User: The target is a DUF6948 domain-containing protein from Paracoccaceae, possibly just one domain of it.

Target sequence: MGDTAEKNKPVNFADPEWDGRLQIVLIRCYASGVHVGGLVRRDGREVVLANARRLWRWHTGGAGISLSEVSLTGIDRYRSRICAVVPKITLLDALEVIPMSDEAVASVMGAAVYKP

Starting antibody Fv: VH: EVQLVQSGAEVKKPGASVKVSCKASGYTFTDHALYWVRQAPGQGLEWIGEIQPQLGFRNFNEKFKSRATLTVDTSTSTAYLELSSLRSEDTAVYYCAREEKSDYWGQGTLVTVSS VL: DIQMTQSPSSLSASVGDRVTITCKASQNVGSQVAWFQQKPGKAPKGLIYSASYLESGVPSRFSGSGSGTDFTLTISSLQPEDFATYYCQQYFSTIATFGQGTKVEIK

Predicted structure:
């Protein structure tokens, strides 16, 4: 079967040493903002993310700012400001851990790098 | 200044593959996704897919997902579109474009598929 | 896929005319619509993003409006250099789609 689908396998967003199986989550913190990345570990309010991006500013596709909507349908890439990838970050006071839909992941991870 | 320079025109037979390159300059290559669009003669624009070079993250139009491969070479700041199992309806000008600022498009690459 | 239906498919207008092109999405796309201009033999050029925001360097006679399913590109006073084909695009979905285009001819 001459199928090119294998060449387009999903990229591991979480950890290059792993099989690419980390769940991608959106984390809202009390004081350190909003992050999207691969969930490595959670222990209470402590969350470790791989290949995380901070949402410096976000607008939803529906012109709002709801993080629930971000987790379902993503962001408007042209109005949002998404920081560069940090290979690993430990968040010390997470308030919300929200699984991301595949569409939302694609939206956020494809966004241009904002350099504040 | 930002530039996207594409490889030259190609003539292919049905069933063959084509690989179009898009060399970027004037910006940090890994900071922006690149996307591919094609335009058949006298027709409108058709989005093929995108790739984010920093993560290698890819999204595809389902129409092309089984036949299209998107890759990057970050050492040369070059993106590639490979389209296999070509058909006559794949005859088109293929463009690469930079995600954030849609003002930056390659010059286009004509791919002609004829028996 | 989300369909984008443009109207009209073509129009003729005089320099100085107000030109309006509409685009209707098959489902709610919020404000995630862009508008492009393409002249014969050239790559497309971005005009508007997020439904109503002008790209850098685009003349102020261009404006966009709309949200949800109905979107409009307006050229307030048509100029000779505005002869082109115009496309809307939704990028709400991970699979972006374009309208079929509107050809604007200058009399």
């Amino acid at each position: 079967m001459g199928d090119t689908a294998e060449k387009n396998k999903p990229v591991n967003f979480a950890d290059p040493e792993w099989d690419g199986r980390l769940q991608i989550v959106l984390i809202r913190c009390y004081a350190s903002g909003v992050h999207v990345g691969g969930l490595v570990r959670r222990d209470g309010r402590e969350v470790v993310l791989a290949n995380a991006r901070r949402l410096w500013r976000w607008h939803t596709g529906g012109a709002g700012i709801s993080l629930s909507e971000v987790s379902l349908t993503g962001i408007d890439r042209y109005r949002s400001r998404i920081c560069a990838v940090v290979p690993k970050i430990t968040l010390l006071d997470a308030l919300e851990v929200i699984p991301m839909s595949d569409e939302a992941v694609a939206s956020v991870m494809g966004a241009a790098v904002y350099k504040p | 200044e930002v530039q996207l320079v594409q490889s030259g025109a190609e003539v292919k037979k049905p069933g063959a593959s084509v690989k179009v390159s898009c060399k970027a300059s004037g910006y940090t290559f890994t900071d922006h996704a690149l996307y591919w669009v094609r335009q058949a003669p006298g027709q409108g624009l058709e989005w093929i897919g995108e790739i984010q070079p920093q993560l290698g993250f890819r999204n595809f139009n389902e129409k092309f997902k089984s036949r299209a491969t998107l890759t990057v070479d970050t050492s040369t700041s070059t993106a590639y579109l490979e389209l296999s199992s070509l058909r006559s309806e794949d005859t088109a000008v293929y463009y690469c474009a930079r995600e954030e600022k849609s003002d930056y498009w390659g010059q286009g690459t004509l791919v002609t598929v004829s028996s | 896929d989300i369909q984008m239906t443009q109207s009209p498919s073509s129009l003729s207008a005089s320099v100085g005319d107000r030109v309006t092109i509409t685009c209707k999405a098959s489902q709610n796309v919020g404000s995630q619509v862009a508008w492009f201009q393409q002249k014969p033999g050239k790559a497309p050029k971005g005009l508007i993003y997020s439904a109503s925001y002008l790209e850098s360097g685009v003349p102020s006679r261009f404006s966009g409006s709309g949200s949800g399913t109905d979107f409009t590109l307006t050229i307030s006073s048509l100029q000779p250099e505005d002869f082109a084909t115009y496309y809307c695009q939704q990028y709400f979905s991970t699979i972006a789609t374009f309208g079929q285009g509107t050809k604007v001819e200058i009399k």

Where is the site?

Expert: It spans loops around Gly61, Asp76 to Arg79, Val85 and Ala112 to Lys115, plus a helical surface including Ala106 and Met109. The structures and binding changes discussed here are all computed, not measured. H: and L: mark the antibody's heavy and light chains, each numbered sequentially; unprefixed residues are the target's.

User: H:Asn59 grazes Arg77 and Ala106. What does H:p.Asn59Met do?

Expert: The variant ranks level with the start, which stays the best design so far. Methionine rests against Ala106, but H:Gln54 loses its hydrogen bond to the Val85 backbone, perhaps cancelling the gain.

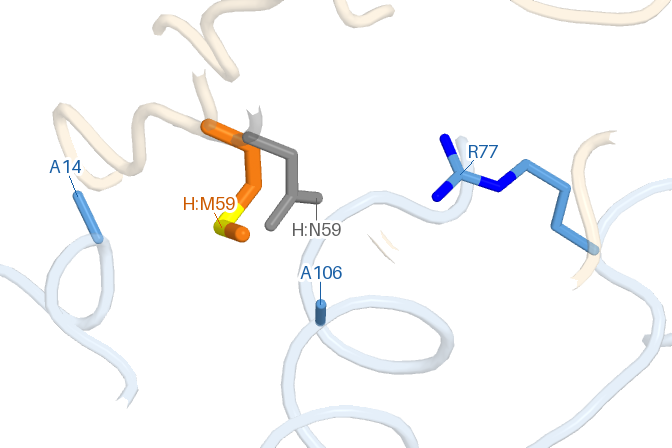
H:p.Asn59Met near Arg77 and Ala106, with the old side chain gray, the new one orange and target residues blue. Here and below, any dashes link polar atoms that lie close in one sampled model; a bond that most other predictions lack is treated as absent in the text.

User: What about H:p.Leu55Arg, H:p.Arg58Lys, L:p.Gly30Asp and L:p.Tyr91Asp together? H:Leu55 lies against Phe13, Val85 and Met109, and L:Tyr91 against Tyr78. H:Arg58 brushes Asn8, and L:Gly30 skims Gly61 and Gly62.

Expert: This ranks far lower, with no reliable placement on the target. Putting charges where leucine and tyrosine make nonpolar contacts is a plausible cause, though no replacement is isolated.

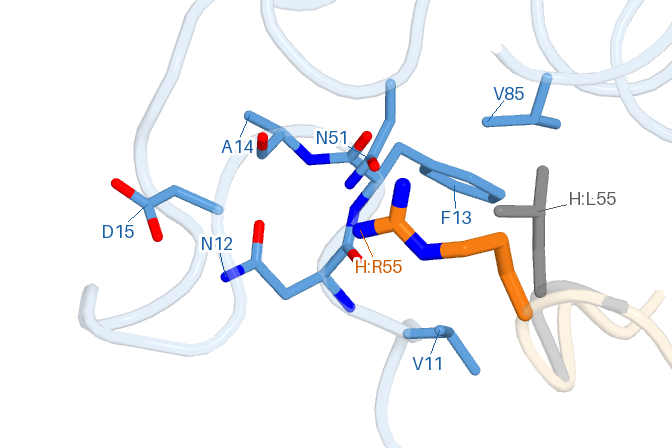
H:p.Leu55Arg laid onto the earlier pose, near Phe13 and Val85.

User: And H:p.His32Gln, L:p.Val29Ile, L:p.Gly30Pro and L:p.Tyr53Phe? H:His32 contacts Ala112, L:Val29 and L:Gly30 graze Gly61, and L:Tyr53 lies along Arg79 and hydrogen-bonds to it.

Expert: The ranking hardly moves. Proline settles on Gly61 and H:Gln52 bonds to the Ala111 backbone, while the Ala112 contact fades and phenylalanine, lacking the hydroxyl, leaves Arg79. Gains and losses may balance.

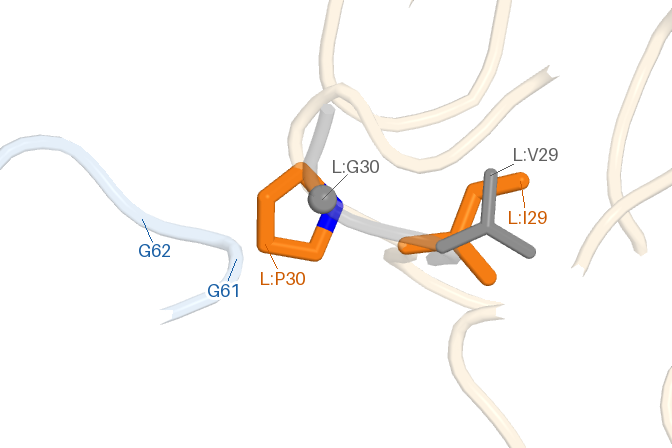
L:p.Gly30Pro and L:p.Val29Ile beside Gly61 and Gly62.

User: What if the tyrosines against Arg79 and Tyr78 change, through L:p.Tyr53Val and L:p.Tyr91Phe?

Expert: The variant ranks about the same, in a shifted pose. Phenylalanine still meets Tyr78, suggesting the ring suffices there. L:Val53 and L:Ser50 lose hold of the target, perhaps offset by L:Thr94 bonding to Glu103.

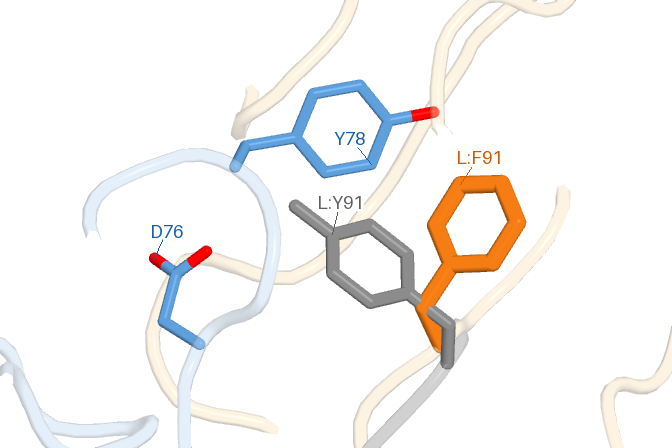
L:p.Tyr91Phe with Asp76 and Tyr78.

User: How about H:p.Phe57Tyr, H:p.Arg58Lys, L:p.Phe92Asn and L:p.Thr94Val? H:Phe57 covers Val105 and Ala106, H:Arg58 brushes Asn8, L:Phe92 meets Thr73, and L:Thr94 meets Glu103 and Ala106.

Expert: Again the rank is essentially unchanged. Valine keeps threonine's contacts, as their similar shapes would suggest. The other replacements loosen theirs, while H:Glu100 reaches Tyr78 and may compensate.

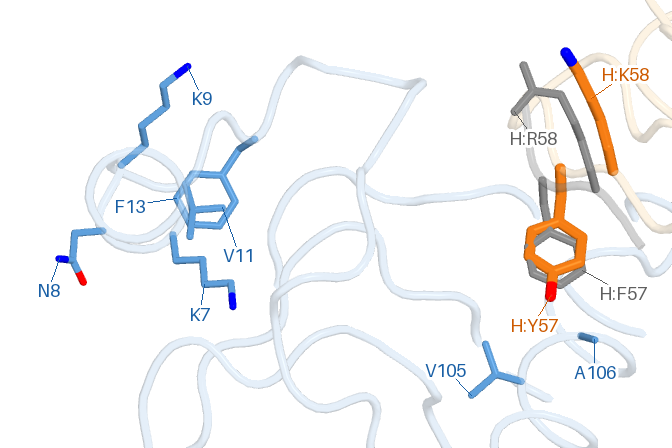
H:p.Phe57Tyr and H:p.Arg58Lys near Asn8, Val105 and Ala106.

User: H:Ala33 skims Gly110, and H:Leu55 touches Phe13, Val85 and Met109. What comes of H:p.Ala33Val with H:p.Leu55Val?

Expert: It ranks alongside the start, which remains the best design so far. H:Val33 makes only glancing contacts, and the shorter H:Val55 keeps Val85 and adds Arg53. Leucine's full reach seems dispensable.

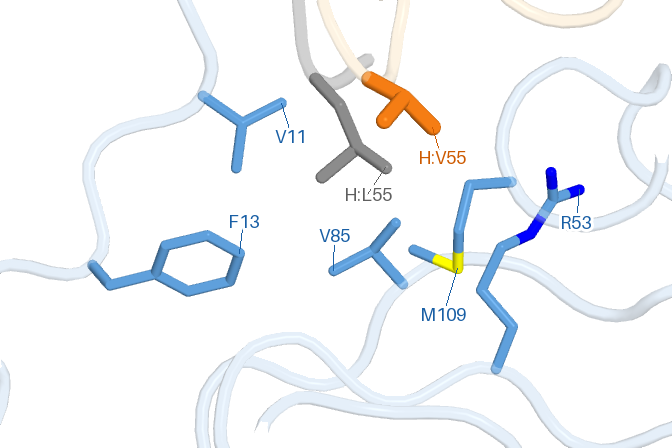
H:p.Leu55Val among Phe13, Arg53, Val85 and Met109.

User: H:Glu99 lies against Arg77 and forms a salt bridge with it. How does H:p.Glu99Gln fare?

Expert: It ranks higher and becomes the best design so far. Glutamine only grazes Arg77 and Tyr78, so the contacts do not explain the gain. Possibly, with H:Glu50 already pairing with Arg77, another partly buried acid costs more in lost hydration than it returns.

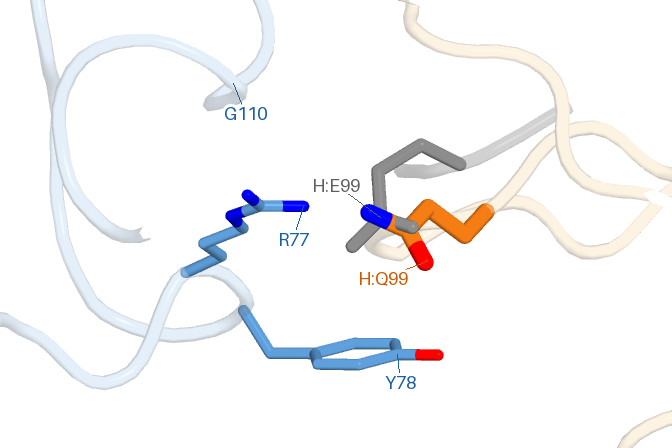
H:p.Glu99Gln near Arg77, Tyr78 and Gly110.

User: On that design, H:Leu55 touches Val85 and Met109, and H:Phe57 touches Ala106 and Gly110. What about H:p.Leu55Tyr with H:p.Phe57Asn?

Expert: There is no real change in rank. Tyrosine keeps Val85 and hydrogen-bonds to Arg53, while asparagine rests on Met109. H:Gln54 loses its Val85 bond, so this looks like an even exchange.

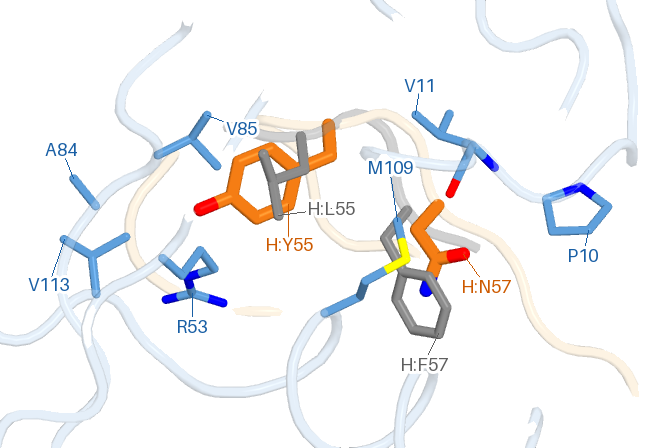
H:p.Leu55Tyr and H:p.Phe57Asn near Arg53, Val85 and Met109.

User: And H:p.Gly56Ala with H:p.Arg58Lys, where glycine skims Val11 and arginine rests on Asn8?

Expert: The variant ranks level with the best design so far. Alanine brushes Asn12 and lysine makes no lasting contact, suggesting this edge contributes little.

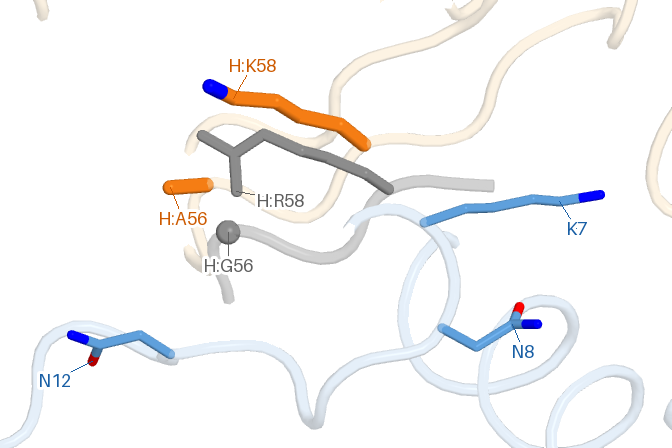
H:p.Gly56Ala and H:p.Arg58Lys near Asn8 and Asn12.

User: L:Ser31 shares a backbone-to-backbone hydrogen bond with Gly61. What does L:p.Ser31Asn do?

Expert: It ranks much the same. That bond survives, as it needs no particular side chain. H:Gln99 gains a bond to Tyr78 and H:Glu100 a salt bridge to Arg77, without evident benefit.

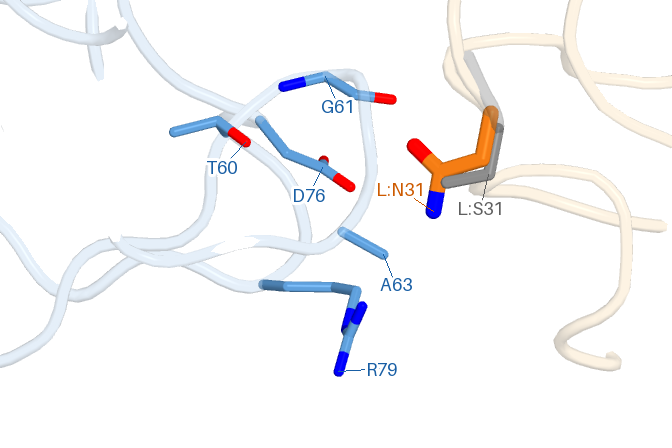
L:p.Ser31Asn near Gly61, Asp76 and Arg79.

User: What about L:p.Ser31Thr at that Gly61 contact, with L:p.Gln32Lys, where glutamine lies against Gly61 and Asp76?

Expert: The pair ranks higher, and both carry forward. Threonine adds another bond to the Gly61 backbone, lysine keeps glutamine's contacts and bonds to the Ile75 backbone, and L:Tyr91 bonds to Asp76. Backbone carbonyls and a nearby acid probably suit these donors, though the credit cannot be divided.

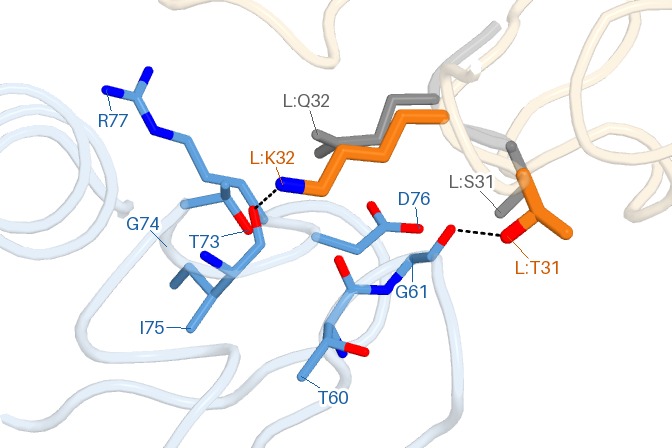
L:p.Ser31Thr and L:p.Gln32Lys with Gly61, Ile75 and Asp76.

User: L:Phe92 sits on Thr73. How does L:p.Phe92Tyr compare?

Expert: Its rank matches the best design so far. The ring stays on Thr73, and the hydroxyl apparently finds no partner.

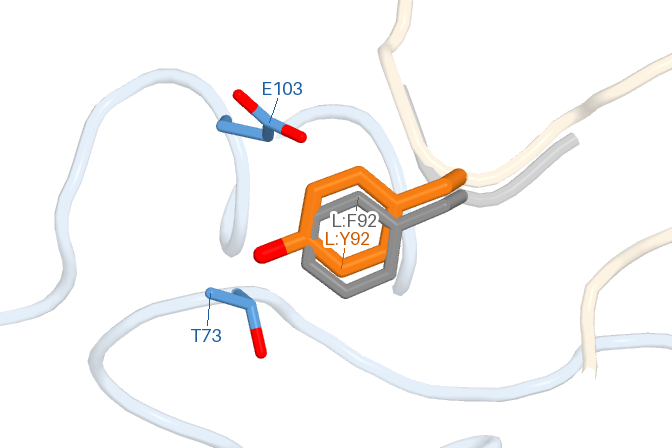
L:p.Phe92Tyr near Thr73 and Glu103.

User: What happens with H:p.Thr28Glu, L:p.Thr31Asn and L:p.Tyr53Gln? H:Thr28 grazes Lys115, L:Thr31 bonds to the Gly61 backbone, and L:Tyr53 holds Arg79.

Expert: The variant ranks far lower. Glutamate forms no salt bridge, asparagine loses threonine's extra bond, glutamine leaves Arg79, and L:Tyr91 releases Asp76. New bonds from H:Glu100 and H:Lys101 to the target backbone do not rescue it. Losing L:Tyr53 was tolerated earlier, so the combined light-chain losses may be responsible.

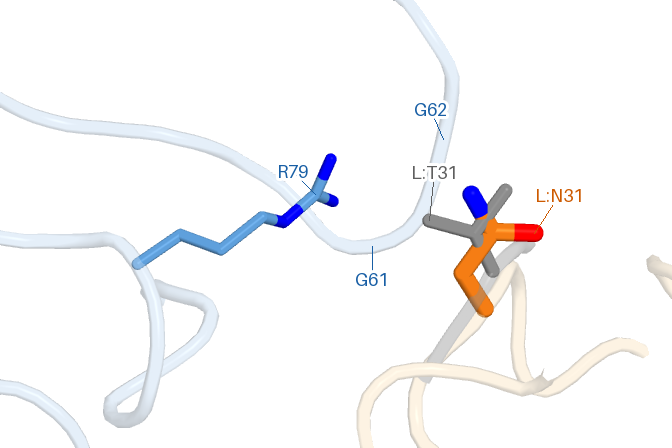
L:p.Thr31Asn near Gly61, Gly62 and Arg79.

User: And H:p.Asp31Ser, H:p.Phe57Leu, L:p.Tyr53Lys and L:p.Phe92His? H:Asp31 holds Val113 and pairs with Lys115; the three rings meet Ala106, Arg79 and Thr73, respectively.

Expert: That combination ranks lower. Serine keeps Val113, leucine moves to Met109 and histidine stays on Thr73. However, the Lys115 salt bridge and L:Lys32's bond to Ile75 disappear, and L:Lys53 puts a positive charge beside Arg79. The electrostatic changes are likely contributors.

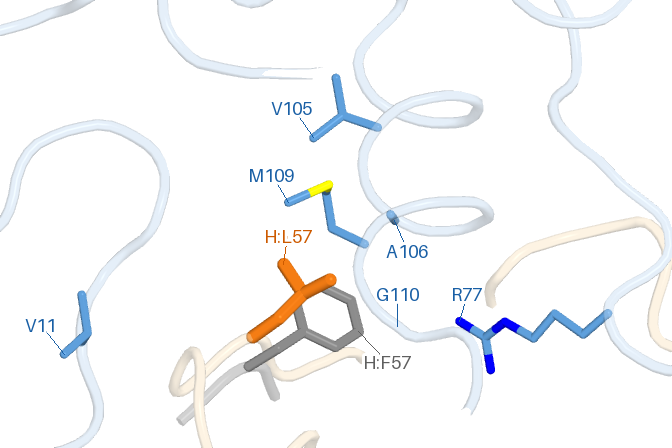
H:p.Phe57Leu near Ala106, Met109 and Gly110.

User: What about H:p.Ala33Gly, H:p.Leu55Ser and L:p.Val29Ile? Alanine skims Gly110, leucine contacts Val85 and Met109, and valine brushes Gly61.

Expert: Together they rank higher, giving a new best design so far. Serine nestles against Met109 and bonds to its backbone, while glycine and isoleucine make no lasting contact. H:Gln52 bonds to the Ala111 backbone, H:Gln54 reaches Ala84, and L:Thr94 reaches Asp102. The smaller heavy-chain residues may permit a closer fit, though neither is tested alone.

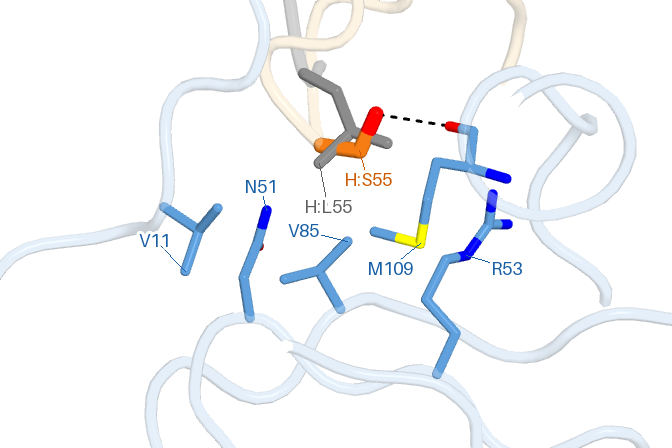
H:p.Leu55Ser near Arg53, Val85 and Met109.

User: How do H:p.Gln52Leu, H:p.Phe57Trp, L:p.Gly30Leu and L:p.Glu55Gln fare? H:Gln52 touches Gly110 and bonds to Ala111, and H:Phe57 covers Ala106, Met109 and Gly110. L:Gly30 grazes Gly61, and L:Glu55 grazes Tyr78.

Expert: This variant ranks higher, and all four are kept. Tryptophan retains phenylalanine's contacts and extends to Trp18, while L:Leu30 lies on Gly61. H:Leu52 makes only light contacts, L:Gln55 has no steady partner, and H:Ser55 shifts from Met109 to Val85. Broader nonpolar contact may outweigh the lost hydrogen bonds.

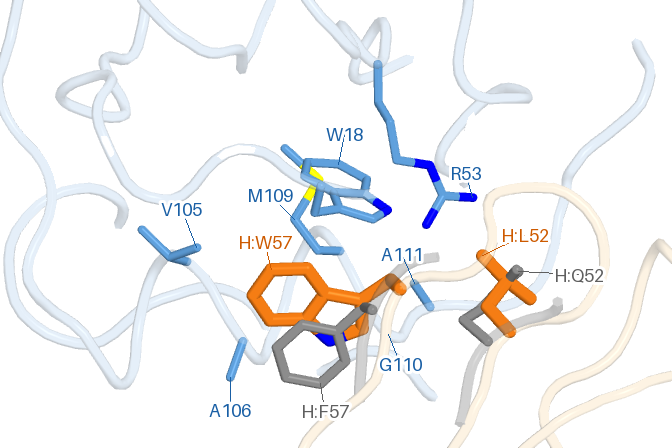
H:p.Phe57Trp and H:p.Gln52Leu near Trp18, Ala106, Met109 and Ala111.

User: H:Asp31 holds Val113 and Lys115, while H:Ser55 touches Val85 and bonds through its backbone to Trp18. What about H:p.Asp31Tyr with H:p.Ser55Asp?

Expert: It ranks far lower, and no dependable pose emerges. Tyrosine cannot form the Lys115 salt bridge, and aspartate would bring charge against nonpolar Val85. Either or both could be responsible.

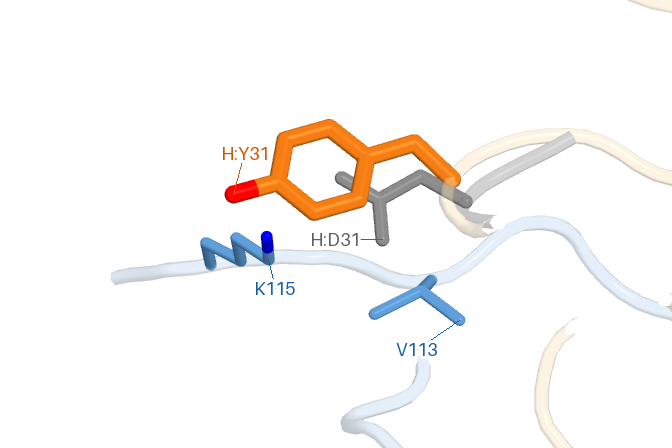
H:p.Asp31Tyr laid onto the earlier pose, beside Val113 and Lys115.

User: And H:p.Glu100Gly, H:p.Asp103Glu and L:p.Ile29Val? H:Glu100 skims Tyr78 and Ala112, while the other two have no regular partner.

Expert: The rank barely changes, so these are not kept. H:Gly100 and H:Glu103 merely brush Tyr78, and valine stays clear, suggesting these positions are peripheral. H:Gln99 bonds to Arg77 and L:Phe92 reaches Glu103, to little effect.

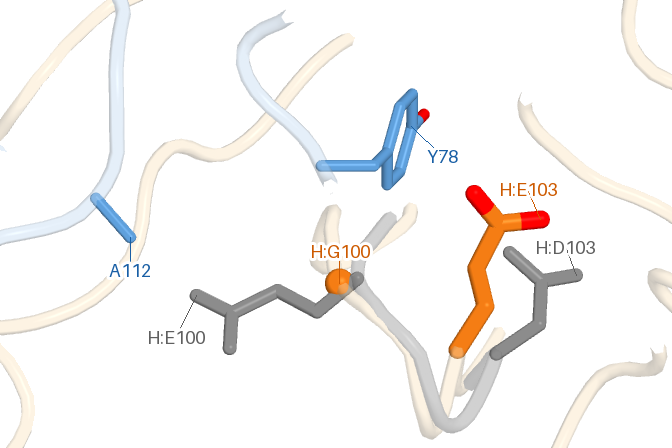
H:p.Glu100Gly and H:p.Asp103Glu near Tyr78 and Ala112.

User: Which design is best overall?

Expert: The one that introduces H:Trp57 ranks far higher than the start, with a confidently predicted interface. Its heavy chain carries H:p.Ala33Gly, H:p.Gln52Leu, H:p.Leu55Ser, H:p.Phe57Trp and H:p.Glu99Gln. Its light chain carries L:p.Val29Ile, L:p.Gly30Leu, L:p.Ser31Thr, L:p.Gln32Lys and L:p.Glu55Gln.

Final sequences: VH: EVQLVQSGAEVKKPGASVKVSCKASGYTFTDHGLYWVRQAPGQGLEWIGEILPQSGWRNFNEKFKSRATLTVDTSTSTAYLELSSLRSEDTAVYYCARQEKSDYWGQGTLVTVSS VL: DIQMTQSPSSLSASVGDRVTITCKASQNILTKVAWFQQKPGKAPKGLIYSASYLQSGVPSRFSGSGSGTDFTLTISSLQPEDFATYYCQQYFSTIATFGQGTKVEIK

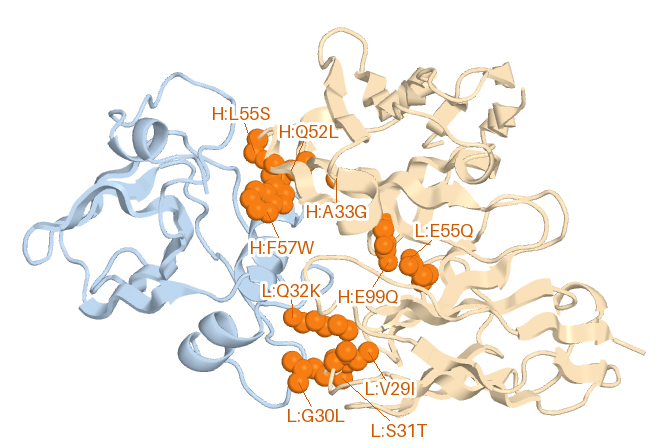
The final complex, with the target pale blue, the binder pale orange and side chains that differ from the start as orange spheres.

User: What does this target want from a binder?

Expert: On the heavy chain, the predictions favor acids at H:31 and H:50 for Lys115 and Arg77, but neutral glutamine at H:99 beside Tyr78, the only gain traced to a single replacement. They favor H:Gln54 bonding to the Val85 backbone, a small uncharged residue at H:55, and a broad aromatic at H:57 spanning Trp18, Ala106, Met109 and Gly110.

On the light chain, they favor L:Leu30 against Gly61, with L:Thr31 and L:Lys32 donating hydrogen bonds to the backbone at Gly61, Thr73 and Ile75. Rings at L:49, L:53, L:91 and L:92 cover Tyr78, Arg79 and Thr73, while hydroxyls at L:50 and L:91 engage Asp76.

The predictions argue against charge at H:55 or L:91, a positive residue facing Arg79, losing the acid at H:31, and giving up the Gly61 and Arg79 side-chain bonds together. Each of those warnings is inferred from combined replacements.